# Reading an antibody interface, variant by variant

The target is a DUF3343 domain-containing protein from Clostridium intestinale: MKIAYIVVFYSNSECLQLFKILKNKEFDISMIATPCTITAGCSRAIEFTENDLDKVIEEIKSNSIRIRNVYKRVINGKSLRYVLVKI

The starting binder is an antibody Fv: VH: EVQLVESGGGLVQPGGSLRLSCAASGFTLYNYEMHWVRQAPGKGLEWVAYIFLDFDYTSYADSVKGRFTISADTSKNTAYLQMNSLRAEDTAVYYCARTHGPTRRGGRITLPSALAYWGQGTLVTVSS VL: DIQMTQSPSSLSASVGDRVTITCRASQSIGRSLAWYQQKPGKAPKLLIYSASTLESGVPSRFSGSRSGTDFTLTISSLQPEDFATYYCQQNSVNPYTFGQGTKVEIK

Folding the sequences together gives this model.
Amino acid sequence: MKIAYIVVFYSNSECLQLFKILKNKEFDISMIATPCTITAGCSRAIEFTENDLDKVIEEIKSNSIRIRNVYKRVINGKSLRYVLVKI
Amino acid sequence: EVQLVESGGGLVQPGGSLRLSCAASGFTLYNYEMHWVRQAPGKGLEWVAYIFLDFDYTSYADSVKGRFTISADTSKNTAYLQMNSLRAEDTAVYYCARTHGPTRRGGRITLPSALAYWGQGTLVTVSS
Amino acid sequence: DIQMTQSPSSLSASVGDRVTITCRASQSIGRSLAWYQQKPGKAPKLLIYSASTLESGVPSRFSGSRSGTDFTLTISSLQPEDFATYYCQQNSVNPYTFGQGTKVEIK
């Protein structure tokens, strides 16, 4: 629970597609609103745990899902921030 | 309360076109998956297509891809199925249906996709 | 495409009988399975979603279960109004395929 990752998309349709793929394979994922610190728009993102990072990346690539970025959620005292993950 | 009313069915020749409408009331169509499901006479259910405007997403069964187009008009709260290049095997009762829709719990979004609400159906007959 | 194989295709039963209908998915769909009831000349009606969650207003004699890719609809004590055709549907991966249906008839 301390460490989470999110996938951010160019479009909500790509988010929906990946979400259904990962749910079908029973990944422990959640759909959330994209944090305001990342985007000003009304977009959705997929949250998952660090244990699944490599598998989620593999699914994104194997299903050719276009994504914007993957971020690591970092909690530093009272602040919460997102750090870009190089893929 | 939640109501779905299909219209636009009828008799059409092979190769012809027809547009079905699904007028929705009791909810805002934009927020829900709206599906078309068909049933040929004496046969089982076949999923056709859905639109999810909130996610800017459409999807089609292979049997209709390239011939049918699903769309919606939020100002009329109505979904449409444009059917082109119709074939005899497209003869069926066409139902529109809506899912339960998204729910939110602690910032997390749940997307159930079961078809909770159904219209009465409209018959499309493709015959010479 | 994910195929949904329903069995049996029909059955005859008496009021009060326990009825079991199965549906097998050709690949994993998680819990993304729904059961529908359809009577002649009527639209389908949702009974069970997410494999085992009872839809509001559906009698408790209906239940659903999952074991891997095998899903079961059970009617614990068949009532006269339960004579109908039952369909499963996976709603995990497009296209959202239905099983071929199971007709439950009076014996």

The site spans a helical stretch (Asn12, Ser13, Leu16, Gln17, Phe19, Lys20, Ile21, Asn24), strands (Ser30, Met31, Ile32, Ala33, Arg44, Glu47) and loops (Ile3, Glu26). Binder residues are marked HC (heavy chain) or LC (light chain) and numbered sequentially along each chain; unmarked residues belong to the target. Every structure and outcome here reflects a computer prediction of the interface, with no laboratory measurement behind it.

## 1. LC S28Q

What does a longer polar side chain do in CDR-L1?

It is expected to make little difference, so the starting design remains the reference, the best so far. LC Ser28's backbone hydrogen bond to Asn24 disappears, as does packing by LC Val93. New bonds to Asn24 from LC Ser32 and LC Ser92 may compensate.

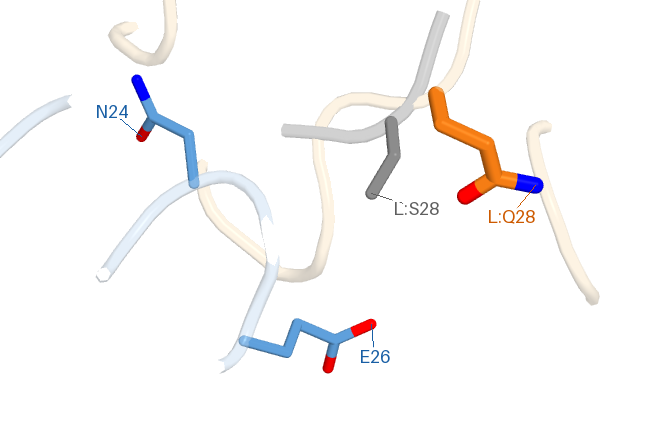
LC S28Q near Asn24 and Glu26, with the old side chain gray, the new one orange and target residues blue. Throughout, dashed lines are the polar contacts of just the one model drawn; the discussion ignores those that don't recur across predictions.

## 2. HC Y57F, LC S28K and LC G30R

How does removing a CDR-H2 hydroxyl combine with adding two positive charges to CDR-L1?

The prediction hardly moves, and the reference stays. Both new LC side chains rest against Glu26, but LC Arg30 also approaches the like-charged Lys23. HC Phe57 loses contact with Ser13, and salt bridges to Lys20 and Glu26 vanish, so gains and losses may cancel.

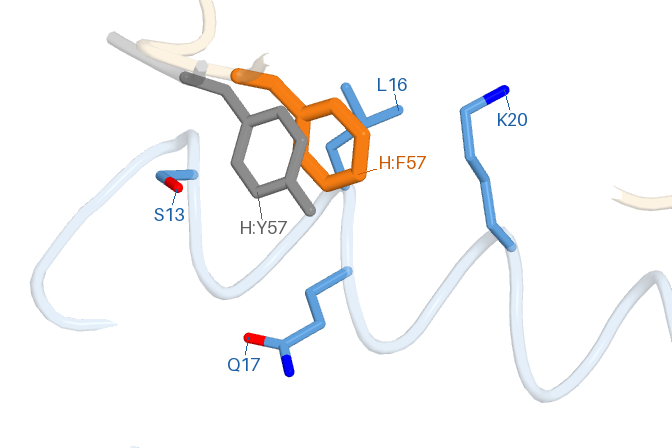
HC Y57F beside Ser13, Leu16, Gln17 and Lys20.

## 3. HC F52R, HC Y57F and LC G30D

What if that hydroxyl's removal comes with arginine in CDR-H2 and aspartate in CDR-L1?

This variant is expected to hurt badly and is dropped. It has no reliable modelled placement. Charge beside hydrophobic Leu16, which HC Phe52 grazes, or an acid near Glu26 could be responsible, but neither replacement is tested alone.

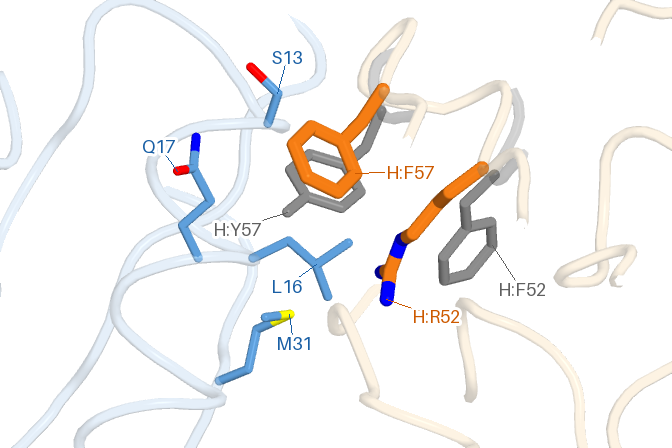
HC Y57F and HC F52R laid onto the earlier design's pose, with Ser13, Leu16, Gln17 and Met31.

## 4. HC D54K

What follows from reversing a charge in CDR-H2?

The reversal is expected to hurt, so aspartate stays. HC Asp54 forms a salt bridge with Arg44, whereas the lysine variant cannot be placed with confidence. Exchanging attraction for repulsion is the likely cause.

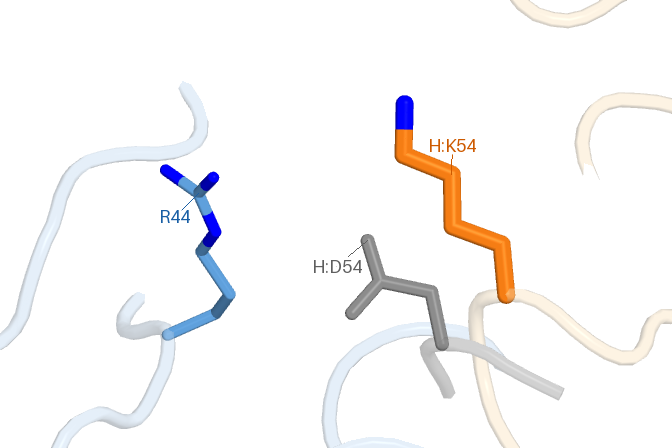
HC D54K with Arg44.

## 5. LC N91Q

How does lengthening a CDR-L3 amide by one carbon fare?

It is expected to help, and this variant becomes the reference. LC Asn91 has no lasting target contact, while LC Gln91 makes a backbone-mediated hydrogen bond with Asn24. That may outweigh the loss of HC hydrogen bonds to Ser30 and Lys20, and HC Arg104's new proximity to Arg44.

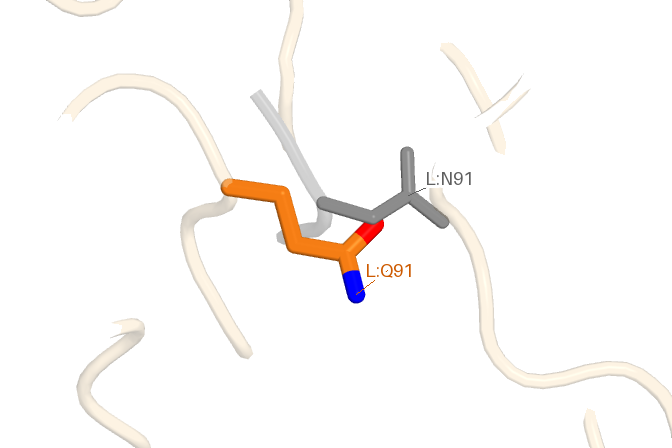
LC N91Q, with no target residue near enough to draw.

## 6. HC F55L, LC I29N and LC R31Y

What happens when CDR-H2 loses a ring while CDR-L1 gains an amide and a ring?

Together they are expected to hurt greatly, and none is kept. In the reference, HC Phe55 nestles among Asn12, Leu16, Met31 and Arg44, LC Ile29 brushes Asn24, and LC Arg31 lies against Glu26. Leucine may fill the ring's space poorly, but the variant's placement is uncertain and any of the three could contribute.

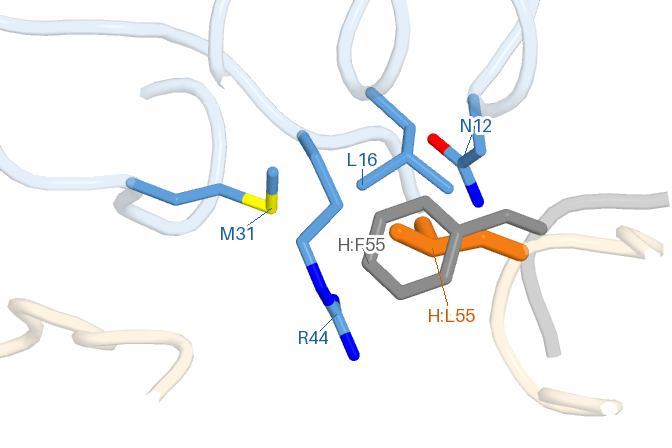
HC F55L among Asn12, Leu16, Met31 and Arg44.

## 7. HC Y50R

How does arginine compare with tyrosine at this CDR-H2 position?

Arginine is expected to hurt, leaving the reference unchanged. HC Tyr50 hydrogen-bonds to Lys20, and the replacement sets a positive charge beside that lysine. Repulsion plausibly explains why HC Glu33 loses its salt bridge to Lys20. HC Phe52 also stops packing against Leu16, and contacts gained in CDR-H3 apparently fall short of compensating.

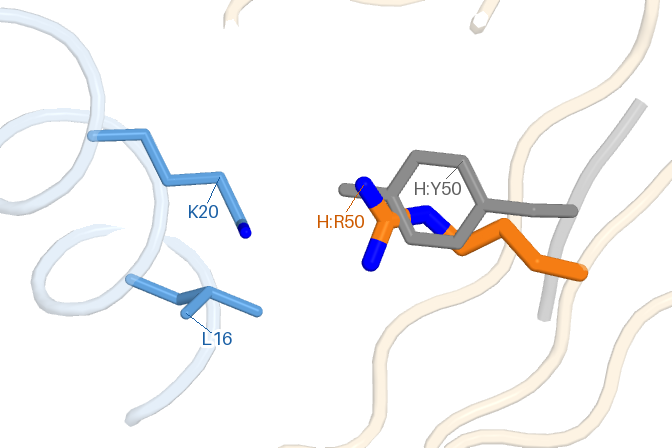
HC Y50R beside Leu16 and Lys20.

## 8. HC Y57F

What does removing this CDR-H2 hydroxyl do by itself?

Alone, the replacement is expected to hurt, so tyrosine remains. Both rings lie against Ser13, Leu16 and Gln17, and the contacts do not explain the difference.

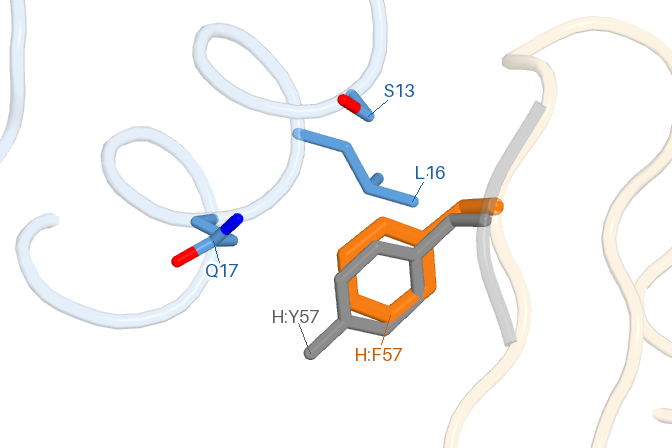
HC Y57F with Ser13, Leu16 and Gln17.

## 9. LC I29V, LC S92T and LC Y96N

What comes of trimming a CDR-L1 side chain while CDR-L3 gains a methyl group and loses a ring?

The combination is expected to help, and all three enter the reference. LC Val29 only skims Asn24, as isoleucine does. LC Thr92 still packs against Asn24, with a side-chain hydrogen bond replacing a backbone one, while LC Asn96 gives up tyrosine's bond to Lys20. A better fit around Asn24 is possible, but no single replacement can be credited.

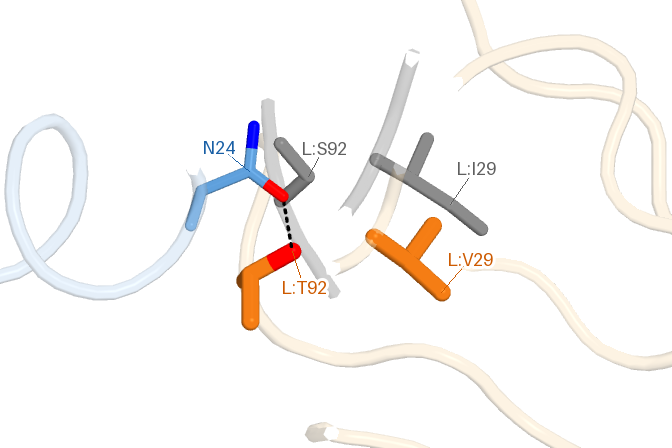
LC S92T and LC I29V around Asn24.

## 10. LC V29I, LC R31N and LC T92S

Suppose two of those replacements are undone and CDR-L1 loses a charge: what then?

This is expected to hurt severely, and the reference holds. LC Ser92 touches Asn24 without threonine's hydrogen bond, LC Asn31 loses arginine's faint contact with Glu26, and LC Ile29 remains marginal. These losses may contribute, though they seem small for so large an effect.

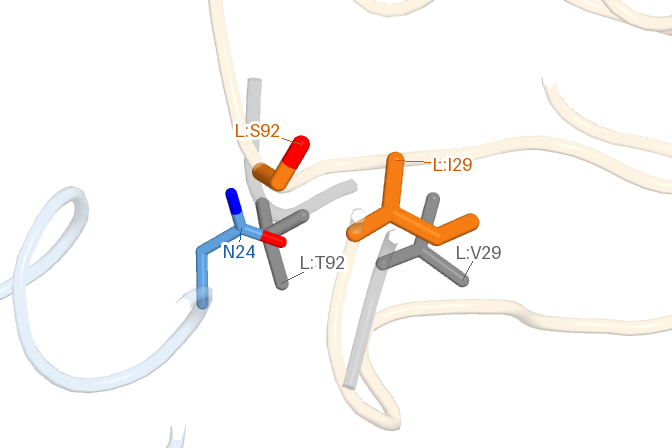
LC T92S and LC V29I around Asn24.

## 11. LC P95S

What is the effect of exchanging CDR-L3's proline for serine?

It is expected to help greatly, giving a new reference. Neither residue steadily contacts the target, so the effect is probably indirect: removing proline's backbone constraint may let the loops settle differently. LC Ser32 and LC Gln91 gain hydrogen bonds with Asn24, and HC Ser113 replaces HC Tyr50 as a hydrogen-bond partner of Lys20.

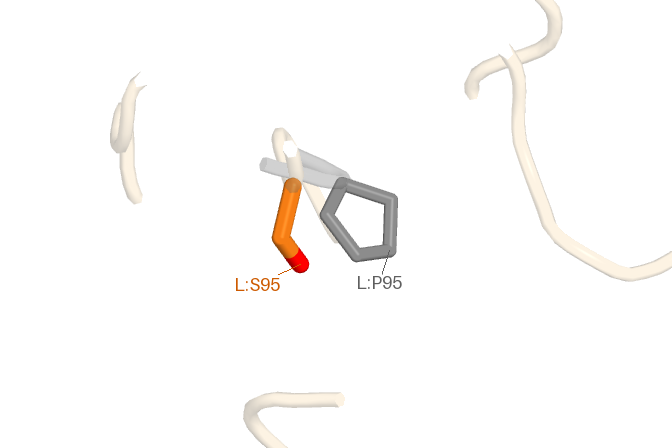
LC P95S, with no target residue close enough to show.

## 12. LC T92N

How does an amide serve in place of this CDR-L3 threonine?

It is expected neither to help nor to hurt, so threonine stays. LC Asn92 only grazes Lys20 and Asn24, and LC Val29 loses its backbone bond to Asn24. The other partners of Asn24 may cushion these losses.

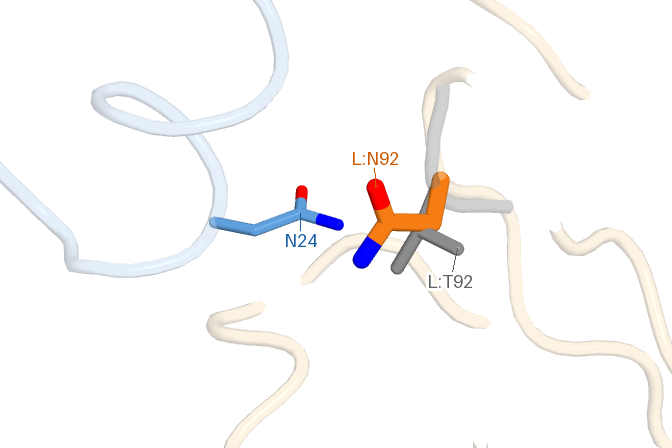
LC T92N beside Asn24.

## 13. HC Y50L, HC D54P and HC G107S

What results from leucine and proline in CDR-H2, plus serine in CDR-H3?

The set is expected to hurt sharply and is discarded. No dependable pose emerges. Proline removes the acid that pairs with Arg44, serine may crowd a spot where HC Gly107 skims Met31, Ile32 and Ala33, and leucine replaces a ring lightly touching Leu16 and Lys20. Their effects cannot be separated.

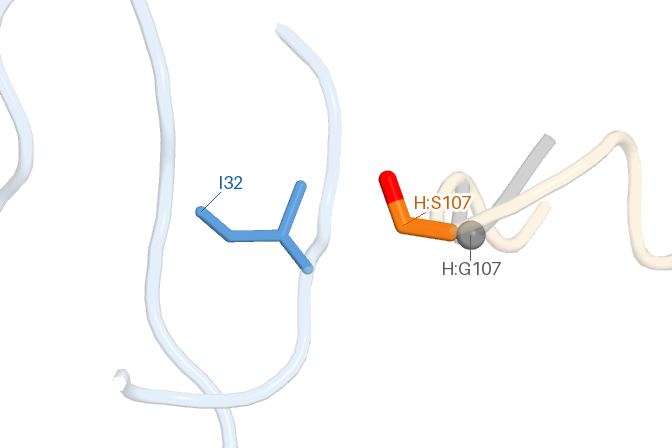
HC G107S next to Ile32.

## 14. HC R108W

How does a large aromatic side chain fare in place of this CDR-H3 arginine?

Tryptophan is expected to hurt and is not adopted. Both residues rest against Ser30, but arginine's salt bridge to Glu47 becomes a hydrogen bond, suggesting that the charge matters.

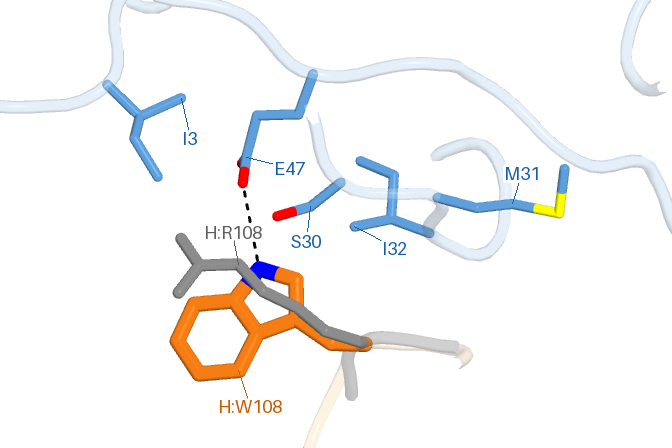
HC R108W with Ile3, Ser30, Met31, Ile32 and Glu47.

## 15. HC Y57F, LC R31S and LC T92S

What if the CDR-H2 phenylalanine comes with serines in CDR-L1 and CDR-L3?

Little change is expected, and the reference stands. HC Phe57 keeps the ring's contacts, LC Ser31 loses a faint touch on Glu26, and contacts with Asn24 loosen. They do not explain why HC Y57F is tolerated here yet costly alone in variant 8; its effect may depend on the surrounding sequence.

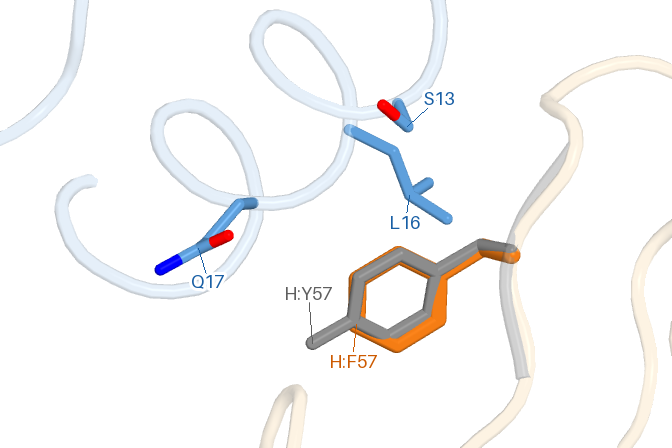
HC Y57F against Ser13, Leu16 and Gln17.

## What the target wants

The best design overall is variant 11, carrying LC I29V, N91Q, S92T, P95S and Y96N. It is predicted to be far better than the start, with a confidently modelled interface.

Its sequence is: VH: EVQLVESGGGLVQPGGSLRLSCAASGFTLYNYEMHWVRQAPGKGLEWVAYIFLDFDYTSYADSVKGRFTISADTSKNTAYLQMNSLRAEDTAVYYCARTHGPTRRGGRITLPSALAYWGQGTLVTVSS VL: DIQMTQSPSSLSASVGDRVTITCRASQSVGRSLAWYQQKPGKAPKLLIYSASTLESGVPSRFSGSRSGTDFTLTISSLQPEDFATYYCQQQTVNSNTFGQGTKVEIK

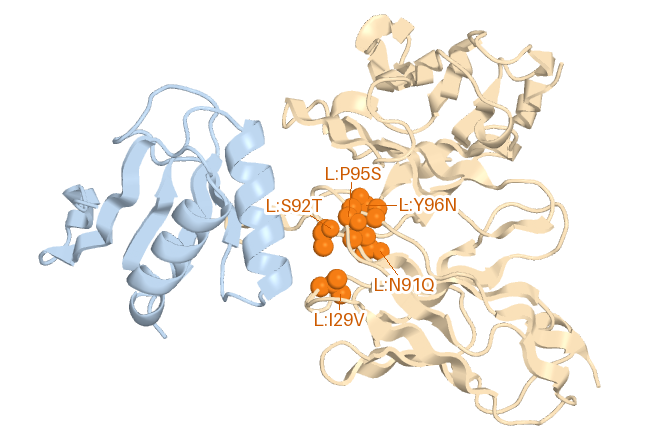
The final complex, with the target pale blue, the binder pale orange and side chains that differ from the start as orange spheres.

The predictions favor aromatic rings at HC 52, 55 and 57 around Leu16, with tyrosine the safer choice at HC 57. Hydrophobic HC Ile109 and HC Leu111 cover Met31, the latter also reaching Phe19, although neither is varied. Around this core, the favored design pairs opposite charges: HC Asp54 with Arg44, HC Arg108 with Glu47, HC Glu33 with Lys20, and LC Arg66 with Glu26. Single replacements support the first two pairs.

On the LC side, the predictions favor a web of backbone and neutral polar contacts around Asn24, with glutamine at LC 91 and serine rather than proline at LC 95. Threonine and asparagine serve about equally at LC 92. They disfavor positive charges at HC 50 and HC 54, which face Lys20 and Arg44, and trading HC Arg108's charge for aromatic bulk.